Tuning a minibinder against a bacterial Appr-1-p processing protein

An arginine sits on a loop of the bacterial Appr-1-p processing protein, offering a binder two kinds of chemistry: a positively charged tip to pair with, and a long stem to lie against. Here a 79-residue helical minibinder meets that arginine and the surface around it. All the structures and binding outcomes that follow are computational predictions, and none has been measured.

The target sequence is: MAVIIINGDLLTASEDIIGHQVNCKGVMGSGVAKLIKEKYPEAFTVYKEKCNEIVDKQELLGICQLVECAEGKTVANLFGQLKYGRGKEQYTDYAALEKALNELKNRARKANSSIALPFNIGCGLANGSWDVVSKMIEEIYSDYDVTLYKL

The starting binder is: QTVDLDEAYFDFVEANGVSDEVSPPDLAIYAEAFGRVAAAEALRLNPGLSPAEVDALRTKYAKEFIEMHELYREASRQQ

Here is the predicted structure of the unmutated complex.
Amino acid sequence: MAVIIINGDLLTASEDIIGHQVNCKGVMGSGVAKLIKEKYPEAFTVYKEKCNEIVDKQELLGICQLVECAEGKTVANLFGQLKYGRGKEQYTDYAALEKALNELKNRARKANSSIALPFNIGCGLANGSWDVVSKMIEEIYSDYDVTLYKL
Amino acid sequence: QTVDLDEAYFDFVEANGVSDEVSPPDLAIYAEAFGRVAAAEALRLNPGLSPAEVDALRTKYAKEFIEMHELYREASRQQ
């Protein structure tokens, strides 16, 4: 069982599930999330509906939402941050991201599905530390394979 | 109360279909339109703003639109 890093485009991944971090505000406006919305609009539609259904947005934190999309691909929307912005503050909620990543592993194992994630998940504009997130991924995925795509 | 420029930005680009690959002339047109919309919202939140202050905000927000477009576009390219 290993964390594998591939130099390549996440959106070309052969894995069954493509995961990415989402905010609780219903916006996929930049980063990986924008690319996911462009390629797999169903992933955005279902995500937006869930954000609209939940009044207290903090209840979304830590959820792993799986959305079946075109070409047999499943998108995992990992609710790892409450809001977003251009600030230098940390938007990534480590506890929420950890919970969502654990749930992703558990659901993938039950479905015998492979997982692709972006390298630096939660560490772009959301300002998480890759030192923290990479250790989190290594610990969670010690017993189930995951592939990180790095451009 | 102040305008949440990041929310306003994404609302605008969604409503108007603004592409990451938009041409510079078209980007300038969108930026001017965004500046007017965001400045109008600033006035709604603070009715005490003078016409000169609203004009200054309009120009400022147009510049911020271009900066946000570049920043968010680059964030997508670094994935």

The arginine is target R86. Binder residues D6 and E64 form salt bridges with it, while M68, L71 and Y72 gather around it from the binder's third helix. That helix continues past target L125 toward G31, V32 and L35. From the first helix, binder F10 rests against target V27, G29 and Y84. Binder E14 and D20 pair with target K37 and K34, respectively. Each mutant is made from the best design so far, called the baseline, and compared with it.

The M68L mutation in the third helix sends computed binding down. Methionine lies against target R86, whereas with leucine the model cannot place the binder reliably. Both are hydrophobic, so methionine's flexible, unbranched shape may be what suits this spot. M68 stays.

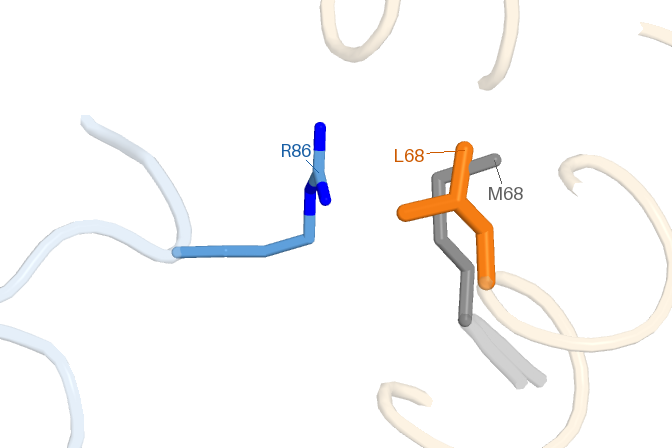
M68L beside target R86, with the old side chain in gray, the new one in orange and the target in blue. In every panel, a dashed line is a polar contact in that particular model; the discussion ignores those that don't recur across predictions.

Q79M, at the binder's tail, ranks about level with the baseline. Glutamine touches target G31, V32 and L35, while methionine keeps only V32. The lost contacts apparently matter little, but the mutation brings no gain and is not kept.

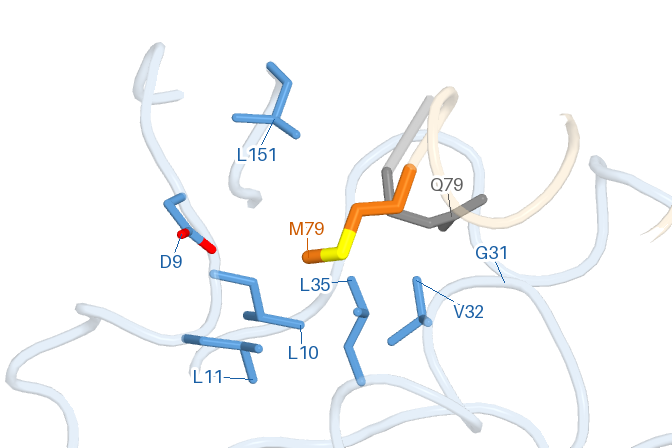
Q79M among target residues including G31, V32 and L35.

Next door, Q78Y leaves computed binding essentially unchanged. Neither side chain makes a lasting contact with the target from this end of the third helix. Binder Q79 picks up a contact with target L151, to no evident benefit, and the baseline stands.

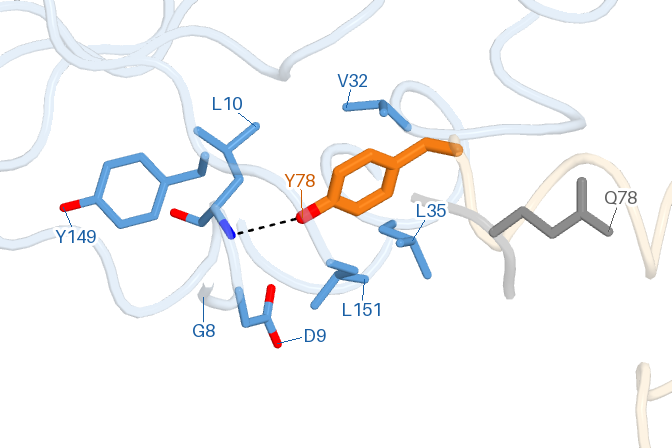
Q78Y with nearby target residues including V32, L35, Y149 and L151.

E64A, in the third helix, is computed to be neutral. Alanine gives up the salt bridge to target R86 and puts nothing in its place. Exposed charge pairs often contribute little because water competes for them, which may be the case here. The baseline keeps E64.

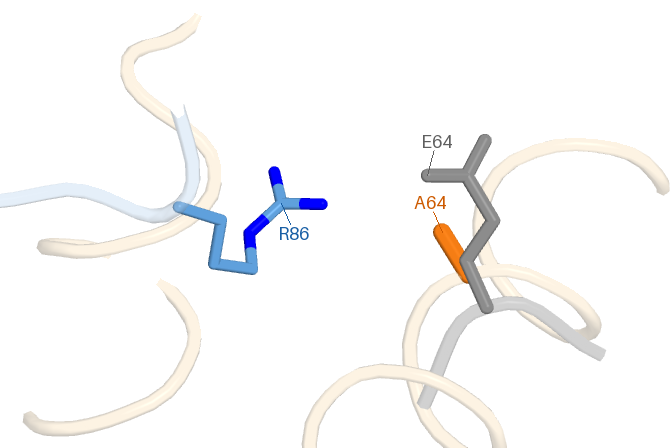
E64A and target R86.

With S76N, late in the third helix, the design is less likely to bind, by the model. Serine sits against target G31 and hydrogen bonds to its backbone; the asparagine mutant has no dependable bound arrangement. So close to the target's main chain, a longer amide may not fit. The mutation is dropped.

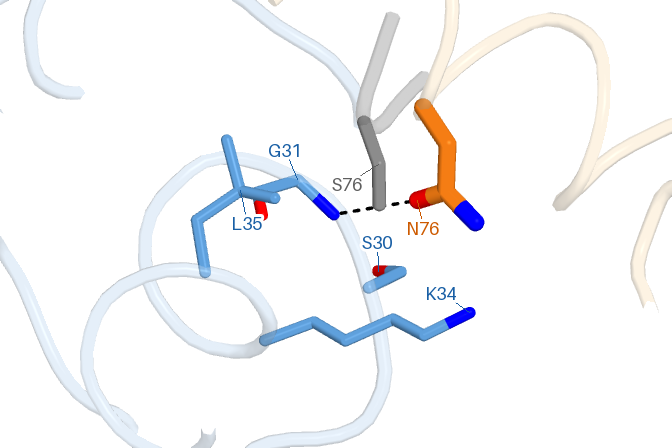
S76N near target S30, G31, K34 and L35.

L71A makes little difference to the ranking. From the third helix, leucine reaches target R86 and L125, while the shorter alanine reaches only R86. A large side chain seems optional here, though the baseline retains leucine.

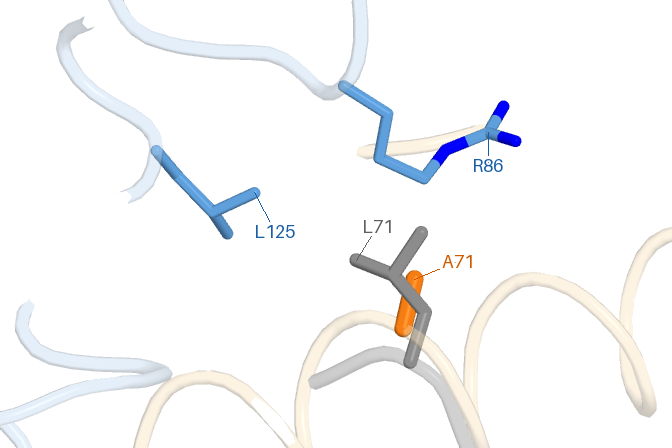
L71A with target R86 and L125.

Computed binding falls sharply with Y72V. This third-helix tyrosine spans target S30, R86 and L125, and with valine the model finds no convincing complex. A small branched side chain probably cannot bridge those loops as a broad ring does. Y72 stays.

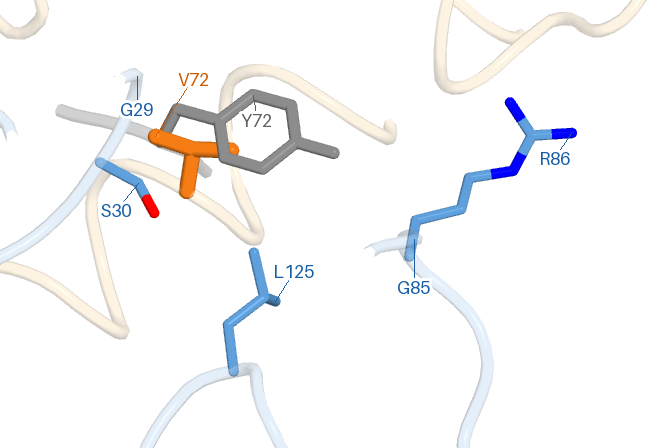
Y72V among target residues including S30, R86 and L125.

The double mutant L5Q and F10D, in the first helix, ranks far lower. Binder L5 only grazes target R86, whereas F10 lies against target V27, G29 and Y84. After the change, the binder's placement is uncertain. Putting a charge on that largely nonpolar patch is a plausible cause, but the two mutations cannot be separated, and both are discarded.

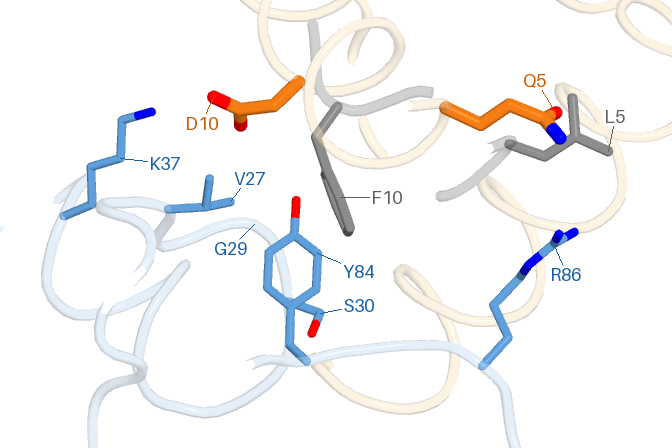
L5Q and F10D with target residues including V27, G29, Y84 and R86.

S76T raises computed binding by a large margin. Threonine preserves serine's hydrogen bond to the backbone of target G31, and its packing shifts from G31 to target L35. The likely advantage is that it keeps a short reach to the hydroxyl while adding a methyl group for a hydrophobic neighbor. This mutant becomes the baseline.

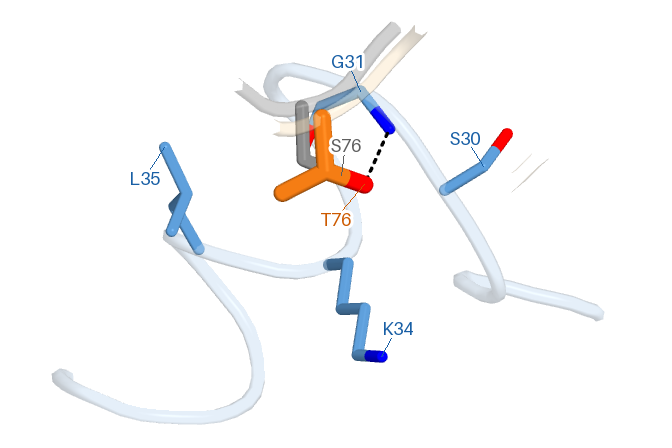
S76T near target S30, G31, K34 and L35.

Combining L71K with T76S is computed to be strongly unfavorable. Lysine still touches target R86 and L125, though it brings a positive charge near the arginine. Serine holds the hydrogen bond to target G31 but loses L35. Undoing the threonine gain could explain the drop by itself, so lysine's share is unknown. Neither mutation is kept.

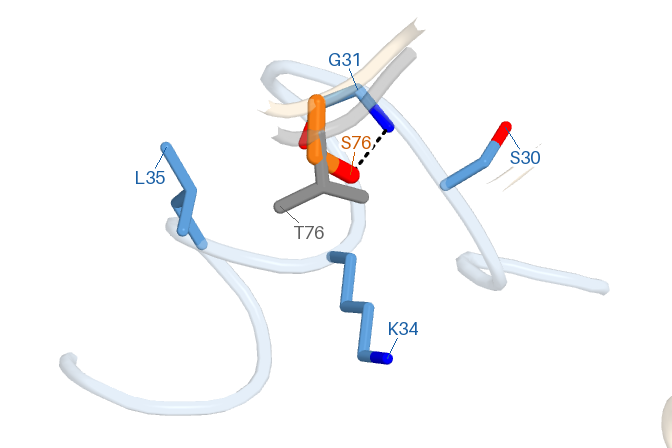
T76S with target S30, G31, K34 and L35.

K60E reverses a charge on the third helix, and the ranking holds steady. Neither lysine nor glutamate engages the target consistently, which fits the lack of effect. The baseline is unchanged.

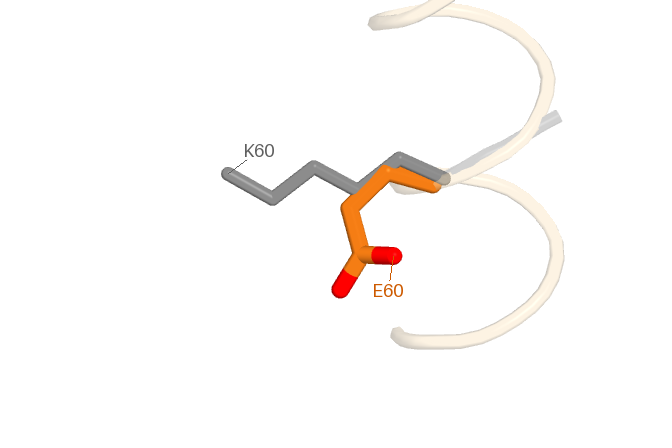
K60E, with no target residue close enough to draw.

M68W ranks below the baseline. Tryptophan lies against target R86 as methionine does, and binder D6 gains a contact with target Y84, but the salt bridge from binder E64 to R86 disappears. Since E64A removes that bridge at no apparent cost, its loss may be a symptom of crowding around the arginine more than a cause. Methionine remains.

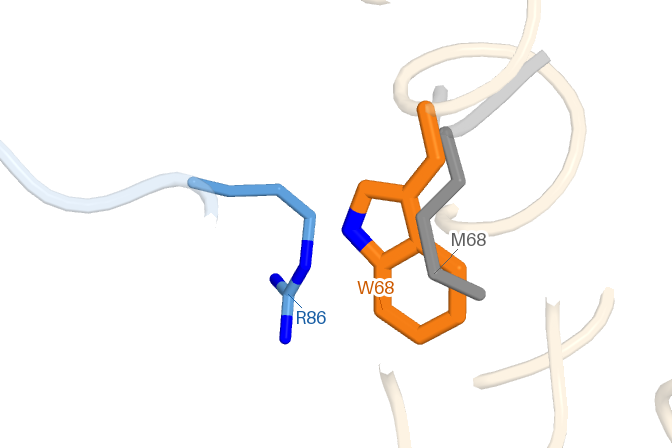
M68W beside target R86.

In the second helix, R36V makes the design more likely to bind, by the model. Neither residue has a stable contact with the target, so the interface does not explain the gain. An effect on the binder's own structure or charge is possible. V36 joins T76 in the baseline.

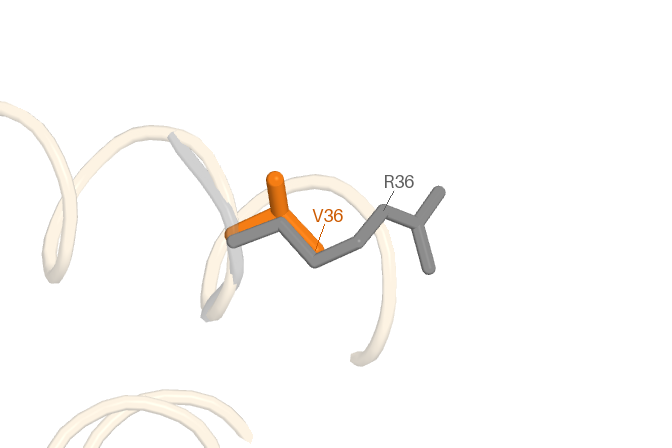
R36V, with no target residue near enough to show.

F10L brings a steep drop in computed binding. Leucine touches the same target residues as phenylalanine, V27, G29 and Y84, so the contacts alone do not account for it. Perhaps a flat ring fits that surface better than a branched side chain does. F10 is retained.

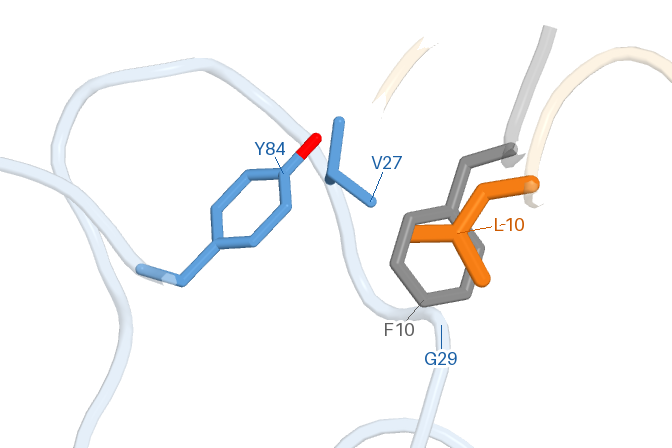
F10L with target V27, G29 and Y84.

Together, H69F and L71I in the third helix are computed to be favorable. Position 69 has no persistent target contact before or after, and isoleucine meets target R86 and L125 just as leucine does. Subtler packing, within the binder or at the interface, may be responsible, but neither mutation can be credited alone. Both enter the baseline.

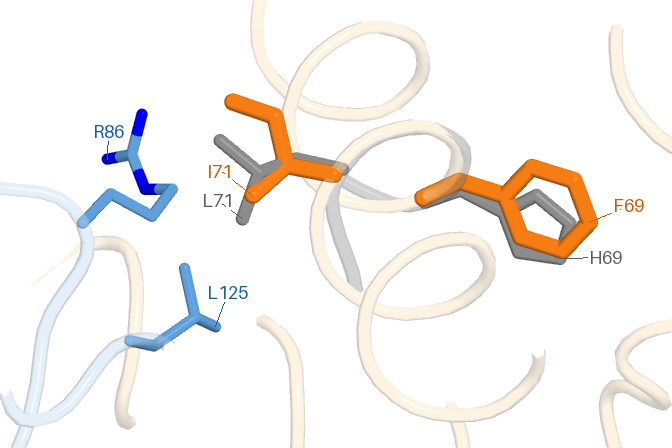
H69F and L71I with target R86 and L125.

Computed binding goes down with M68F. The ring maintains contact with target R86, but binder E64 loses its salt bridge to that arginine and binder I71 loses touch with target L125. As with leucine and tryptophan, a less adaptable shape seems a poor substitute for methionine, and the mutation is set aside.

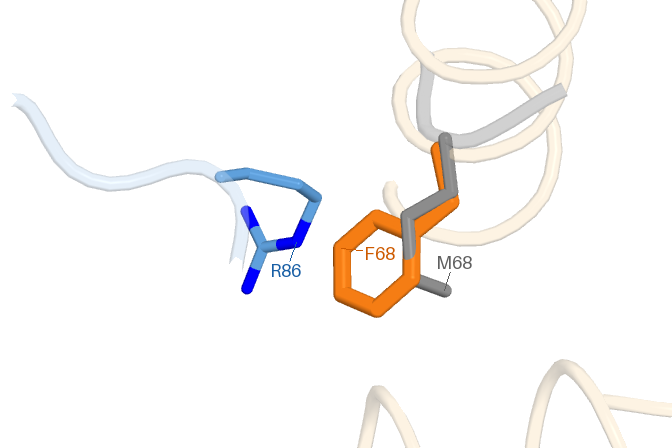
M68F beside target R86.

F10G ranks about the same as the baseline. Glycine only brushes target V27 and Y84, and binder I71 loses target L125. Meanwhile, binder D6 gains a backbone hydrogen bond to target Y84 and a contact with G85, and binder E7 meets target K25. Removing the side chain may let the first helix settle differently and compensate in a way leucine does not allow. The mutation is not carried forward.

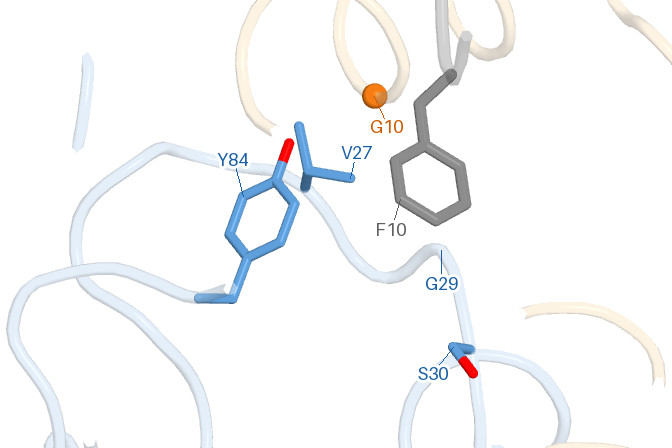
F10G near target V27, G29, S30 and Y84.

The best design overall carries R36V, H69F, L71I and S76T. It ranks far above the starting binder, and its interface is predicted with confidence.

Its sequence is: QTVDLDEAYFDFVEANGVSDEVSPPDLAIYAEAFGVVAAAEALRLNPGLSPAEVDALRTKYAKEFIEMFEIYREATRQQ

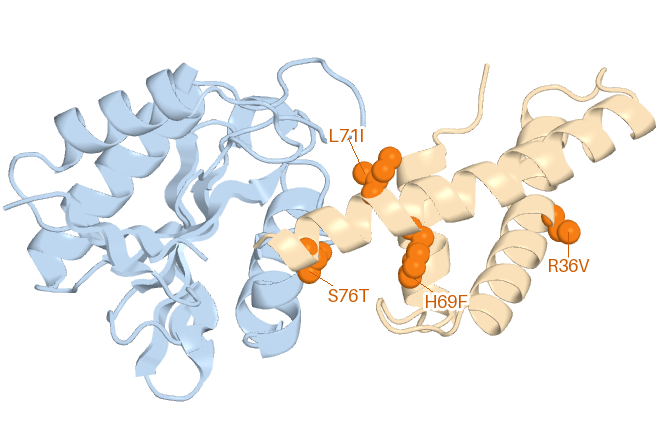
The final complex, with the target in pale blue, the binder in pale orange and the side chains that differ from the start as orange spheres.

Against this target, the predictions favor threonine at binder position 76, where it can hydrogen bond to the backbone of target G31 and touch L35. Around target R86, they favor a flexible methionine at binder position 68 and a broad tyrosine at 72 that also reaches target S30 and L125. Phenylalanine at binder position 10 suits the target's V27, G29 and Y84 patch, although glycine is tolerated with rearranged contacts. Binder V36 and the pairing of F69 with I71 also help, for reasons the contacts leave open.

The predictions argue against leucine or the aromatics tried at 68, valine at 72, asparagine at 76 and leucine at 10, as well as the combination of L5Q and F10D. Binder positions 60, 64, 78 and 79 look forgiving, while the salt bridges from D6, E14 and D20 persist but are untested. Above all, the model favors a close match of side-chain shape at positions 10, 68, 72 and 76, where even a conservative swap can move computed binding a long way.